The target is a SinR family protein from Microbacteriaceae.

Target sequence: MAKYLLSYDLSSPVRNYDDLIKHLESTYGADGHVLESVWLIDSQDSIGDVRDAAREFIDANDKLMVVALKENVGHRWATANLDSVSRWFKGH

Starting antibody Fv, numbered sequentially along each chain: VH: QVQLVQSGAEVKKPGASVKVSCKASGYTETVKSIGWFRQAPGQGLEWIGDIFLKYGVTNYNEIFKGKATMTADTSTNTAYMELSSLRSEDTAVYYCSRVFEQLTYDYWGQGTLVTVSS VL: DIQMTQRPDSLSASVGDRVTMSCKSSQSLYDSYTGINYLTWYQQKPGQPPKLLIYWGSTRYSGVPDRFSGSGSGTDFTFTISSLQPEDIATYYCQNGLSRSATFGQGTKVEIK

Structure prediction before any mutation:
């Protein structure tokens, strides 16, 4: 299992991105949706497969990144006014 | 190189359904997503949807939601597209294609003619 | 949806002629962040599937002869065959590569005189 941070910057205010959200929720879990455009992901999939599956739901002028979290280290975080990141790491 | 081979032509009556197959061969590891298209006689191309094969994740053109159903069998490198409640307006050649870059398609199947007539 | 309009609907030219055709989109296909125009050109010969020729406005797909080129920006695009060959008889389609609707133009049919 690998841990990723996925984030996007969606260009169209009128485009329906609900299918992107549903894909990420159903595939990786809604508990990873820690900020409006930021997801924590725990998956057996490669970083390229995570990106490529999400690309099915965005336009060419939308932006998306996936960053791998280091393995074999204790993860650390600092947050303000949310506990979703702490809850996610406790469950993953 | 990748080859996409589609199932043969079909003749159907209105109200029936049809399932078209698209089998990938060659460098199949490069086939991550398949797009489906139709082309009515003498008309241009219409996009039906794309499927990401590994998870069966689908994105449909709105006009085909509820009409088309895309699935995949990764053990055989085969994508499927099923059309339900066929009408004479569904008579067309149906194509599958490999997604090369986002929303571009470089390898195409030979096409499957679906004829709907009473 | 982004509508794609091609001109002319058909044209007839001699072998060796320079052939041009246009494609207009209802919205800009240019993204200033990437600097890319998301416009694709396909060739379709009678009884055959489409063949990818040009993507990102002007990038030639691998193995496509140099006589095929694309140009233009924003909403206005041109496809050129620098020296028409007998095997270039086909219908040419432009396609919106920006949005998920993947819309196509109606095509320009190229014939030999």
């Amino acid at each position: 299992m690998a841990k990723y941070l996925l984030s996007y910057d969606l260009s169209s205010p009128v485009r329906n991105y609900d299918d992107l959200i549903k894909h990420l929720e159903s595939t990786y879990g809604a508990d990873g949706h820690v900020l409006e455009s930021v997801w924590l992901i725990d998956s057996q999939d490669s970083i390229g497969d995570v990106r490529d599956a999400a690309r099915e739901f965005i336009d060419a002028n939308d932006k998306l990144m996936v960053v791998a979290l280091k393995e074999n280290v204790g993860h650390r975080w600092a947050t303000a006014n949310l506990d979703s990141v702490s809850r996610w790491f406790k469950g993953h | 190189q990748v080859q996409l081979v589609q199932s043969g032509a079909e003749v159907k009556k209105p109200g029936a359904s049809v399932k078209v197959s698209c089998k990938a061969s060659g460098y199949t590891e490069t086939v991550k997503s398949i797009g489906w298209f139709r082309q009515a006689p003498g008309q241009g191309l219409e996009w039906i949807g794309d499927i990401f094969l590994k998870y069966g994740v689908t994105n449909y053109n709105e006009i085909f939601k509820g009409k088309a159903t895309m699935t995949a069998d990764t053990s055989t490198n085969t994508a499927y597209m099923e059309l339900s409640s066929l009408r004479s307006e569904d008579t067309a050649v149906y194509y599958c294609s490999r997604v090369f870059e986002q929303l571009t398609y470089d390898y195409w199947g030979q096409g499957t003619l679906v004829t709907v007539s009473s | 949806d982004i509508q794609m309009t091609q001109r002319p609907d058909s044209l007839s030219a001699s072998v060796g002629d320079r052939v041009t055709m246009s494609c207009k989109s209802s919205q800009s296909l240019y993204d200033s962040y990437t600097g890319i125009n998301y416009l694709t050109w396909y060739q379709q010969k009678p009884g055959q599937p489409p063949k990818l020729l040009i993507y990102w406005g002007s990038t030639r797909y691998s193995g496509v002869p140099d006589r095929f080129s694309g140009s233009g920006s924003g909403t206005d695009f041109t496809f050129t065959i620098s020296s028409l060959q007998p095997e270039d008889i086909a219908t040419y389609y432009c396609q919106n590569g920006l949005s998920r609707s993947a819309t196509f133009g109606q095509g320009t049919k190229v014939e030999i005189k």

All structures here are computed models of binder with target, and the outcomes drawn from them are predictions, not measurements.

What do heavy Y55L and light D31Y do to the starting design? They are predicted to impair binding severely. At the start, heavy Tyr55 in CDR-H2 hydrogen-bonds to target Asp45, while light Asp31 in CDR-L1 rests against target Asn61 and forms a salt bridge with target Lys63. Leucine lacks the hydroxyl and tyrosine the charge, but the design gives no reliable pose to show which loss matters. The start remains the current lead.

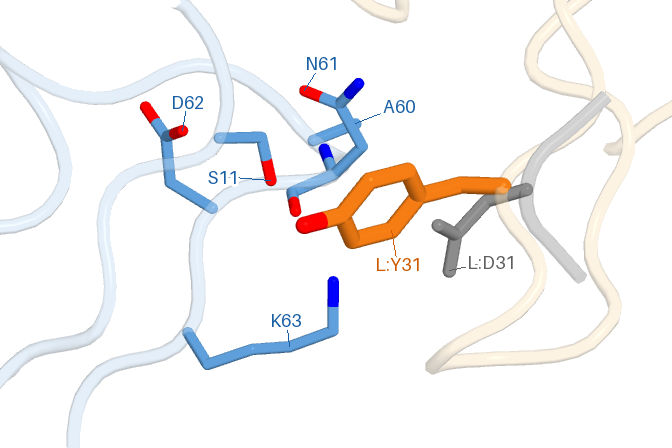
Light D31Y overlaid on the earlier pose, with the old side chain gray, the new one orange, and target residues including Asn61 and Lys63 blue. Dashes in these pictures mark polar contacts in a single prediction; the description keeps to bonds found in a majority of the models.

How does heavy T58A/Q102I fare? It ranks far higher and becomes the current lead. In CDR-H3, Gln102 hydrogen-bonds to the backbone of target Ile58 and Asp59, whereas isoleucine packs against target Ala60, whose methyl group plausibly suits a nonpolar partner. Heavy position 58 in CDR-H2 only grazes target Phe57 with either residue.

Elsewhere, heavy Tyr55 gains contact with target Ala53, and light Arg100 with target Arg15 and the Arg55 backbone, while some light-chain packing on target Ile58 and Ala60 is lost. Q102I makes the more visible change, but neither edit is tested alone. Both are carried forward.

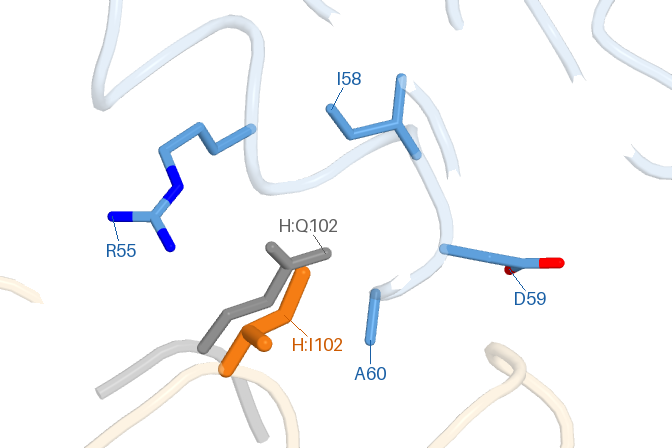
Heavy Q102I beside target Arg55, Ile58, Asp59 and Ala60.

What happens when light D31Y/Y33D swaps two CDR-L1 residues? The design ranks about level with the current lead and is not kept. Light Asp33 takes over the salt bridge to target Lys63, which the old Tyr33 only leans against. Light Tyr31 keeps the contact with target Asn61 and adds a hydrogen bond to its backbone. The lysine appears to accept an acidic partner from either position.

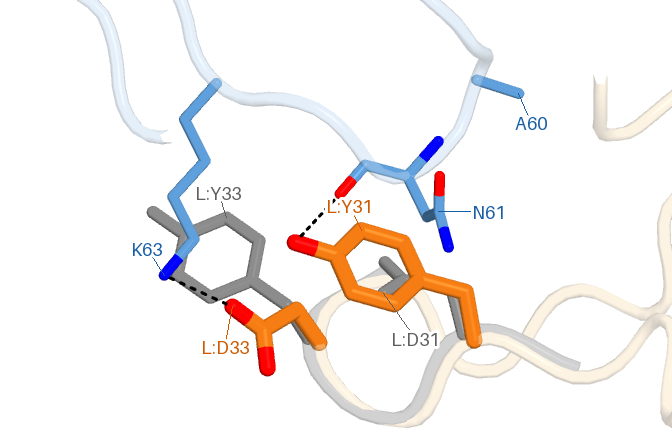
Light D31Y/Y33D with target Ala60, Asn61 and Lys63.

What comes of heavy T28I with light D31Y/Y38F? This is expected to be a much weaker binder, and its placement is uncertain. Heavy Thr28 in CDR-H1 has no steady contact to lose. In CDR-L1, the edits remove the acid facing target Lys63, now without a replacement, and the hydroxyl of light Tyr38, a residue that sits against target Ala60. The missing charge may contribute.

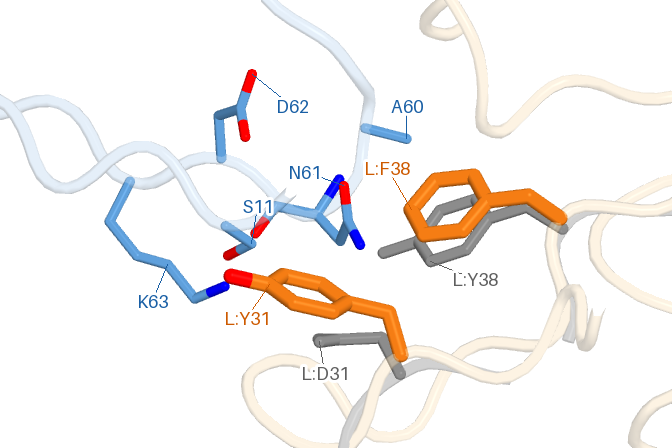
Light D31Y/Y38F overlaid on the earlier pose near target Ala60, Asn61 and Lys63.

How does the complex respond to heavy S33G/N59E and light L98K? The edits are predicted to destabilize it greatly, leaving no dependable pose. In the current lead, heavy Ser33 (CDR-H1) hydrogen-bonds to target Glu56, and heavy Asn59 (CDR-H2) to that residue's backbone. Glycine drops one donor, and glutamate replaces the other with a potentially repulsive charge. Light Leu98 (CDR-L3) touches target Asn61 and makes a backbone hydrogen bond with target Ala60, which lysine could in principle keep.

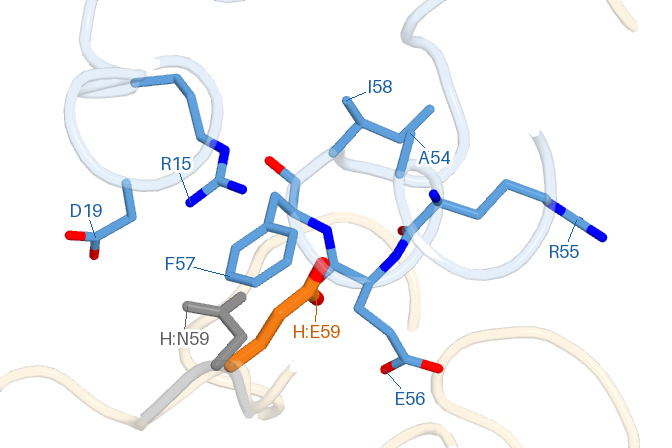
Heavy N59E overlaid on the earlier pose near target Arg15, Glu56 and Phe57.

Where does light D31Y/Y38F rank by itself? It falls far below the current lead. The binder adopts a different pose: light Tyr31 hydrogen-bonds to the backbone of target Ala30 and His33, and light Phe38 also meets target Ala30. The pair is therefore harmful without heavy T28I, perhaps because CDR-L1 loses its hold around target Lys63.

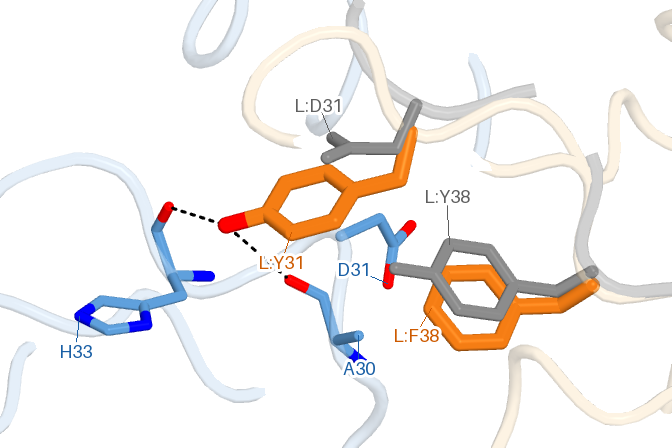
Light D31Y/Y38F near target Ala30, Asp31 and His33, with the old binder overlaid on the new pose.

What is the effect of heavy F52I with light S99A? The design is far inferior by the score. Heavy Phe52 in CDR-H2 lies across Asp52, Ala53 and Glu56 on a target helix, while light Ser99 in CDR-L3 merely brushes target Asp59. Branched isoleucine may cover the helix less well than a flat ring, though there is no trustworthy pose to confirm it.

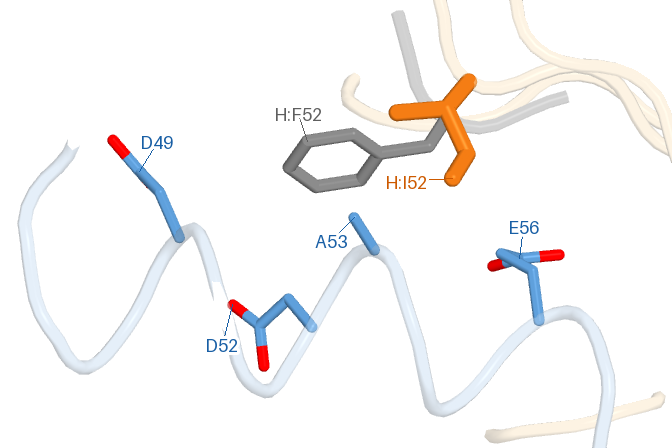
Heavy F52I with target Asp49, Asp52, Ala53 and Glu56.

How do heavy Y55L and light Y38F work together? They are predicted to impair binding sharply. Heavy Tyr55 spans target Thr27, Asp45, Asp49 and Ala53, but leucine reaches only Asp45 and cannot hydrogen-bond to it. Light Phe38 keeps the contact with target Ala60, while light Arg100 loses its bond to the target Arg55 backbone. The thinner interface may explain the drop.

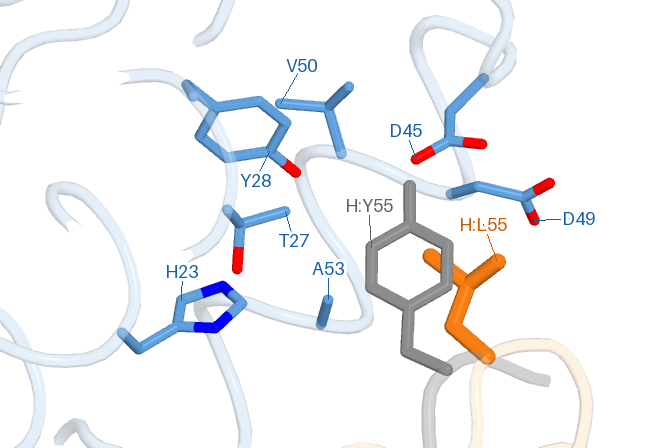
Heavy Y55L with target Thr27, Asp45, Asp49 and Ala53.

What does heavy D50S/F52V do in CDR-H2? It gives a design expected to be a weaker binder. Heavy Ser50 replaces a like-charge encounter with target Glu56 by a hydrogen bond, which looks favorable. Heavy Val52, however, loses target Asp52 while picking up Phe57, and heavy Lys32 moves its salt bridge from target Asp52 to Asp49. Losing the ring may outweigh any benefit from serine.

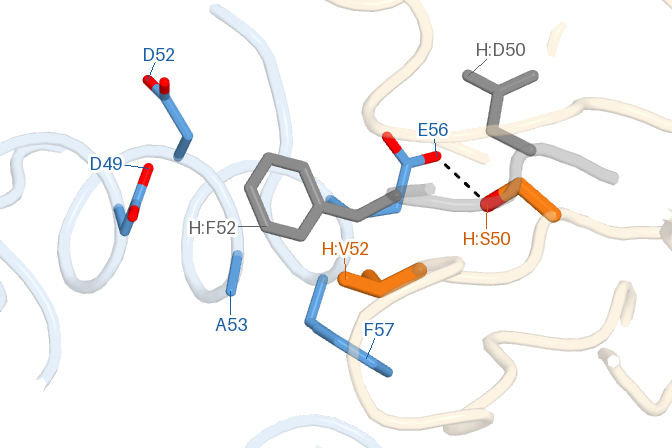
Heavy D50S/F52V with target Asp52, Ala53, Glu56 and Phe57.

What follows from heavy I102R and light Y38V? The design ranks far lower and cannot be placed with confidence. Heavy Ile102 and light Tyr38 both press against target Ala60 in the current lead. Making one charged and the other much smaller probably spoils the nonpolar cover around this alanine.

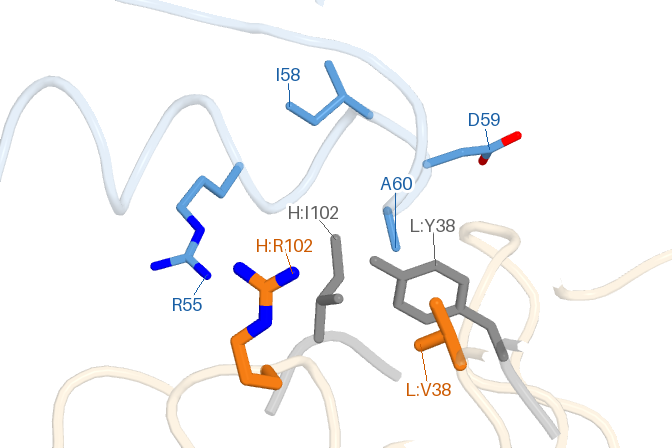
Heavy I102R and light Y38V near target Ile58, Asp59 and Ala60.

How does heavy F52Y with light R100T compare? A large destabilization is predicted, with no settled pose. Light Arg100 in CDR-L3 forms a salt bridge with target Glu56 and hydrogen-bonds to the backbone of target Arg55, Glu56 and Ile58. Threonine has neither the reach nor the charge for that network. The hydroxyl added at heavy position 52 could also crowd the target helix.

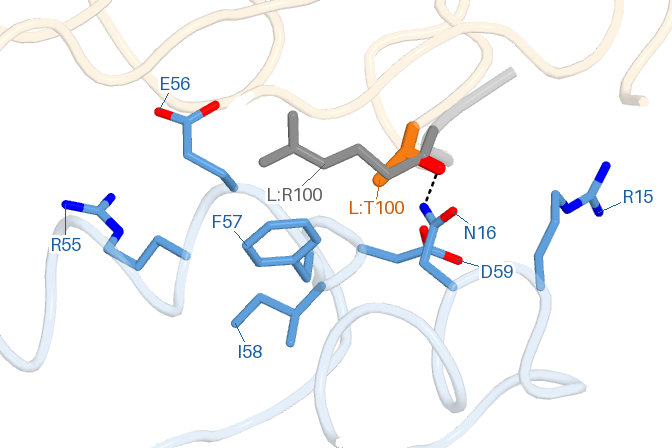
Light R100T with target Arg15, Arg55, Glu56 and Ile58.

What about heavy Y55H/V57Y with light R100Y? This design is expected to bind far more weakly, and no clear pose emerges. Heavy Val57 in CDR-H2 fits against target His23 and Phe57, where tyrosine may be too bulky. Histidine shortens the reach of heavy position 55 toward target Asp45, and light Tyr100 offers no charge to target Glu56. Any of these could contribute.

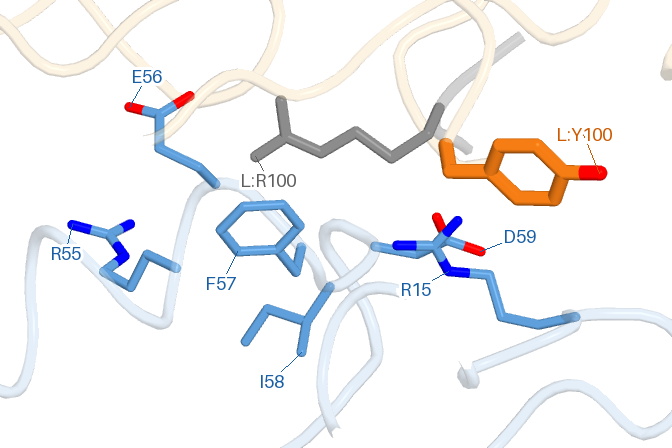
Light R100Y overlaid on the earlier pose near target Arg55, Glu56 and Ile58.

Where do heavy K54Y/Y55V and light R100S leave the design? It is far inferior by the score, with its position on the target unresolved. The edits remove two charges that form salt bridges, heavy Lys54 (CDR-H2) with target Asp49 and light Arg100 with target Glu56, and they shrink heavy Tyr55. Such an acidic helix probably favors keeping its basic partners.

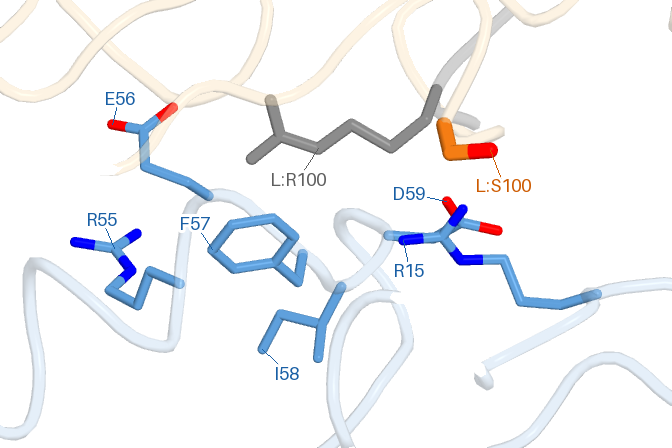
Light R100S overlaid on the earlier pose near target Arg55, Glu56 and Asp59.

What does light D31Y/Y33D/G97A change? Predicted binding is essentially unchanged, so the current lead stays. As in the earlier swap, light Tyr31 bonds to the target Asn61 backbone and light Asp33 pairs with target Lys63. Light position 97 in CDR-L3 hardly reaches target Ala60 as either glycine or alanine, and the extra methyl seems to be tolerated.

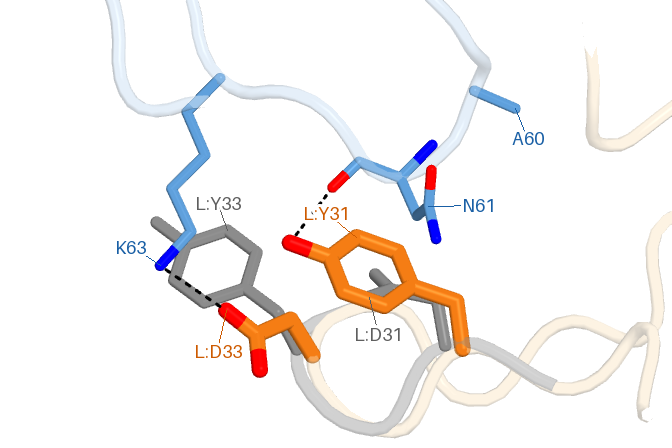
Light D31Y/Y33D beside target Ala60, Asn61 and Lys63.

How do heavy Y55R and light S99G turn out? They are predicted to impair binding greatly. Arginine might seem a match for target Asp45 and Asp49, but it gives up the broad ring packing of heavy Tyr55. Glycine removes little contact at light position 99, yet may loosen the loop carrying light Arg100. Without a credible pose, both explanations are tentative.

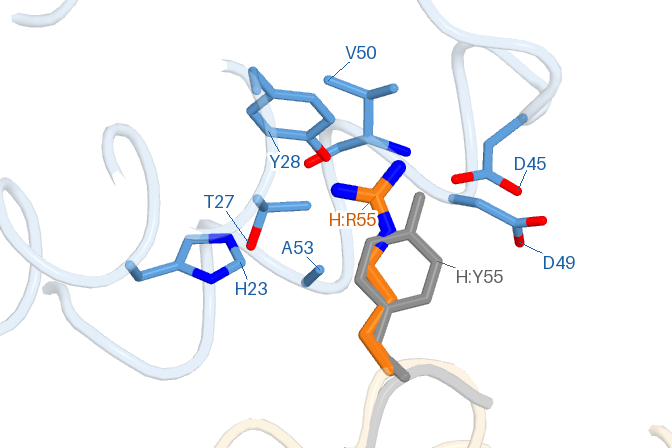
Heavy Y55R overlaid on the earlier pose near target Thr27, Asp45 and Asp49.

What results from heavy Y55R/V57L with light D31S? The design ranks far lower, again without a reliable pose. Besides losing the heavy Tyr55 ring, it puts a larger residue toward target His23 and Phe57 and removes the acid paired with target Lys63. The effects cannot be separated, but simply adding positive charge near the target's acids does not appear sufficient.

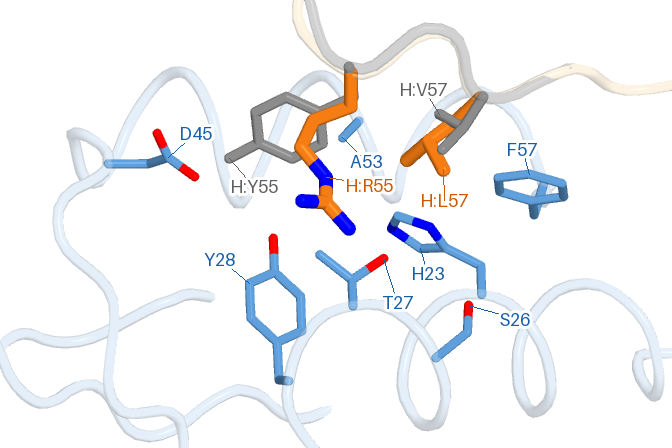
Heavy Y55R/V57L overlaid on the earlier pose near target His23, Asp45 and Phe57.

What happens with heavy Y55L and light Y33D/Y38F? The edits are predicted to improve binding, and this design becomes the current lead. Light Asp33 both contacts target Lys63 and forms a salt bridge with it, while light Phe38 stays on target Ala60. Heavy Leu55 touches target Asp45 and Asp49, and heavy Phe52 and Val57 gain contacts with target Asp49 and Ala53, respectively.

Only light Y33D separates this design from the much lower-ranked pairing of heavy Y55L and light Y38F, so it makes the difference in this background. The new salt bridge is a likely reason, though it does not directly explain the added heavy-chain packing.

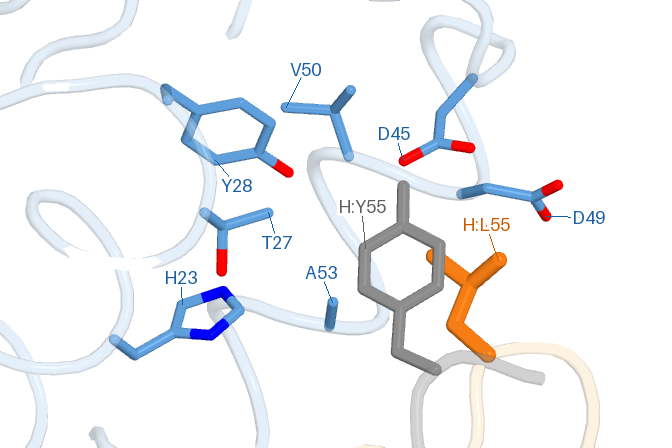
Heavy Y55L with target Thr27, Asp45, Asp49 and Ala53.

This last design is the best overall and ranks far higher than the start. It carries heavy Y55L/T58A/Q102I and light Y33D/Y38F.

Final sequence: VH: QVQLVQSGAEVKKPGASVKVSCKASGYTETVKSIGWFRQAPGQGLEWIGDIFLKLGVANYNEIFKGKATMTADTSTNTAYMELSSLRSEDTAVYYCSRVFEILTYDYWGQGTLVTVSS VL: DIQMTQRPDSLSASVGDRVTMSCKSSQSLYDSDTGINFLTWYQQKPGQPPKLLIYWGSTRYSGVPDRFSGSGSGTDFTFTISSLQPEDIATYYCQNGLSRSATFGQGTKVEIK

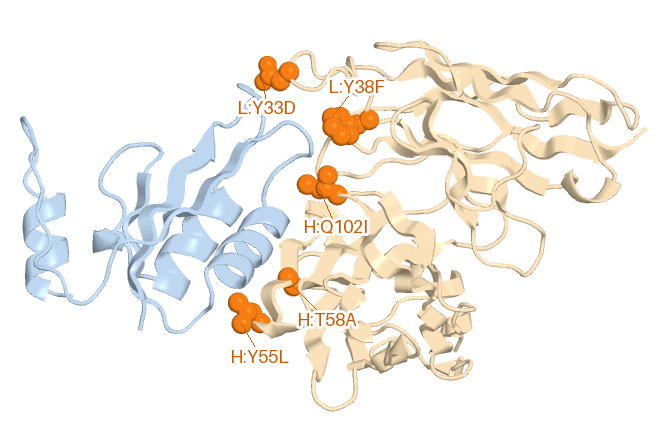
The whole final complex, with the target pale blue, the binder pale orange and side chains that differ from the start as orange spheres.

The predictions favor a binder that meets the target's acidic helix with basic side chains: heavy Lys54 for Asp49, heavy Lys32 for Asp52 and light Arg100 for Glu56. Hydrogen-bond donors at heavy positions 33 and 59 also hold target Glu56. Nonpolar cover for this region comes from phenylalanine at heavy 52 and a compact valine at heavy 57. Heavy 55 suits tyrosine, with leucine favored only in the combination that includes light Asp33.

Around target Ala60, the favored designs place a hydrophobic residue at heavy 102 and an aromatic ring at light 38. They also give target Lys63 an acid in CDR-L1, and the best has aspartate at both light 31 and 33.

The predictions disfavor designs that leave target Lys63 without that acid, replace light Arg100 or heavy Phe52, or put arginine at heavy 55 or 102. These warnings come from combined edits, so each substitution is best judged together with those that accompany it.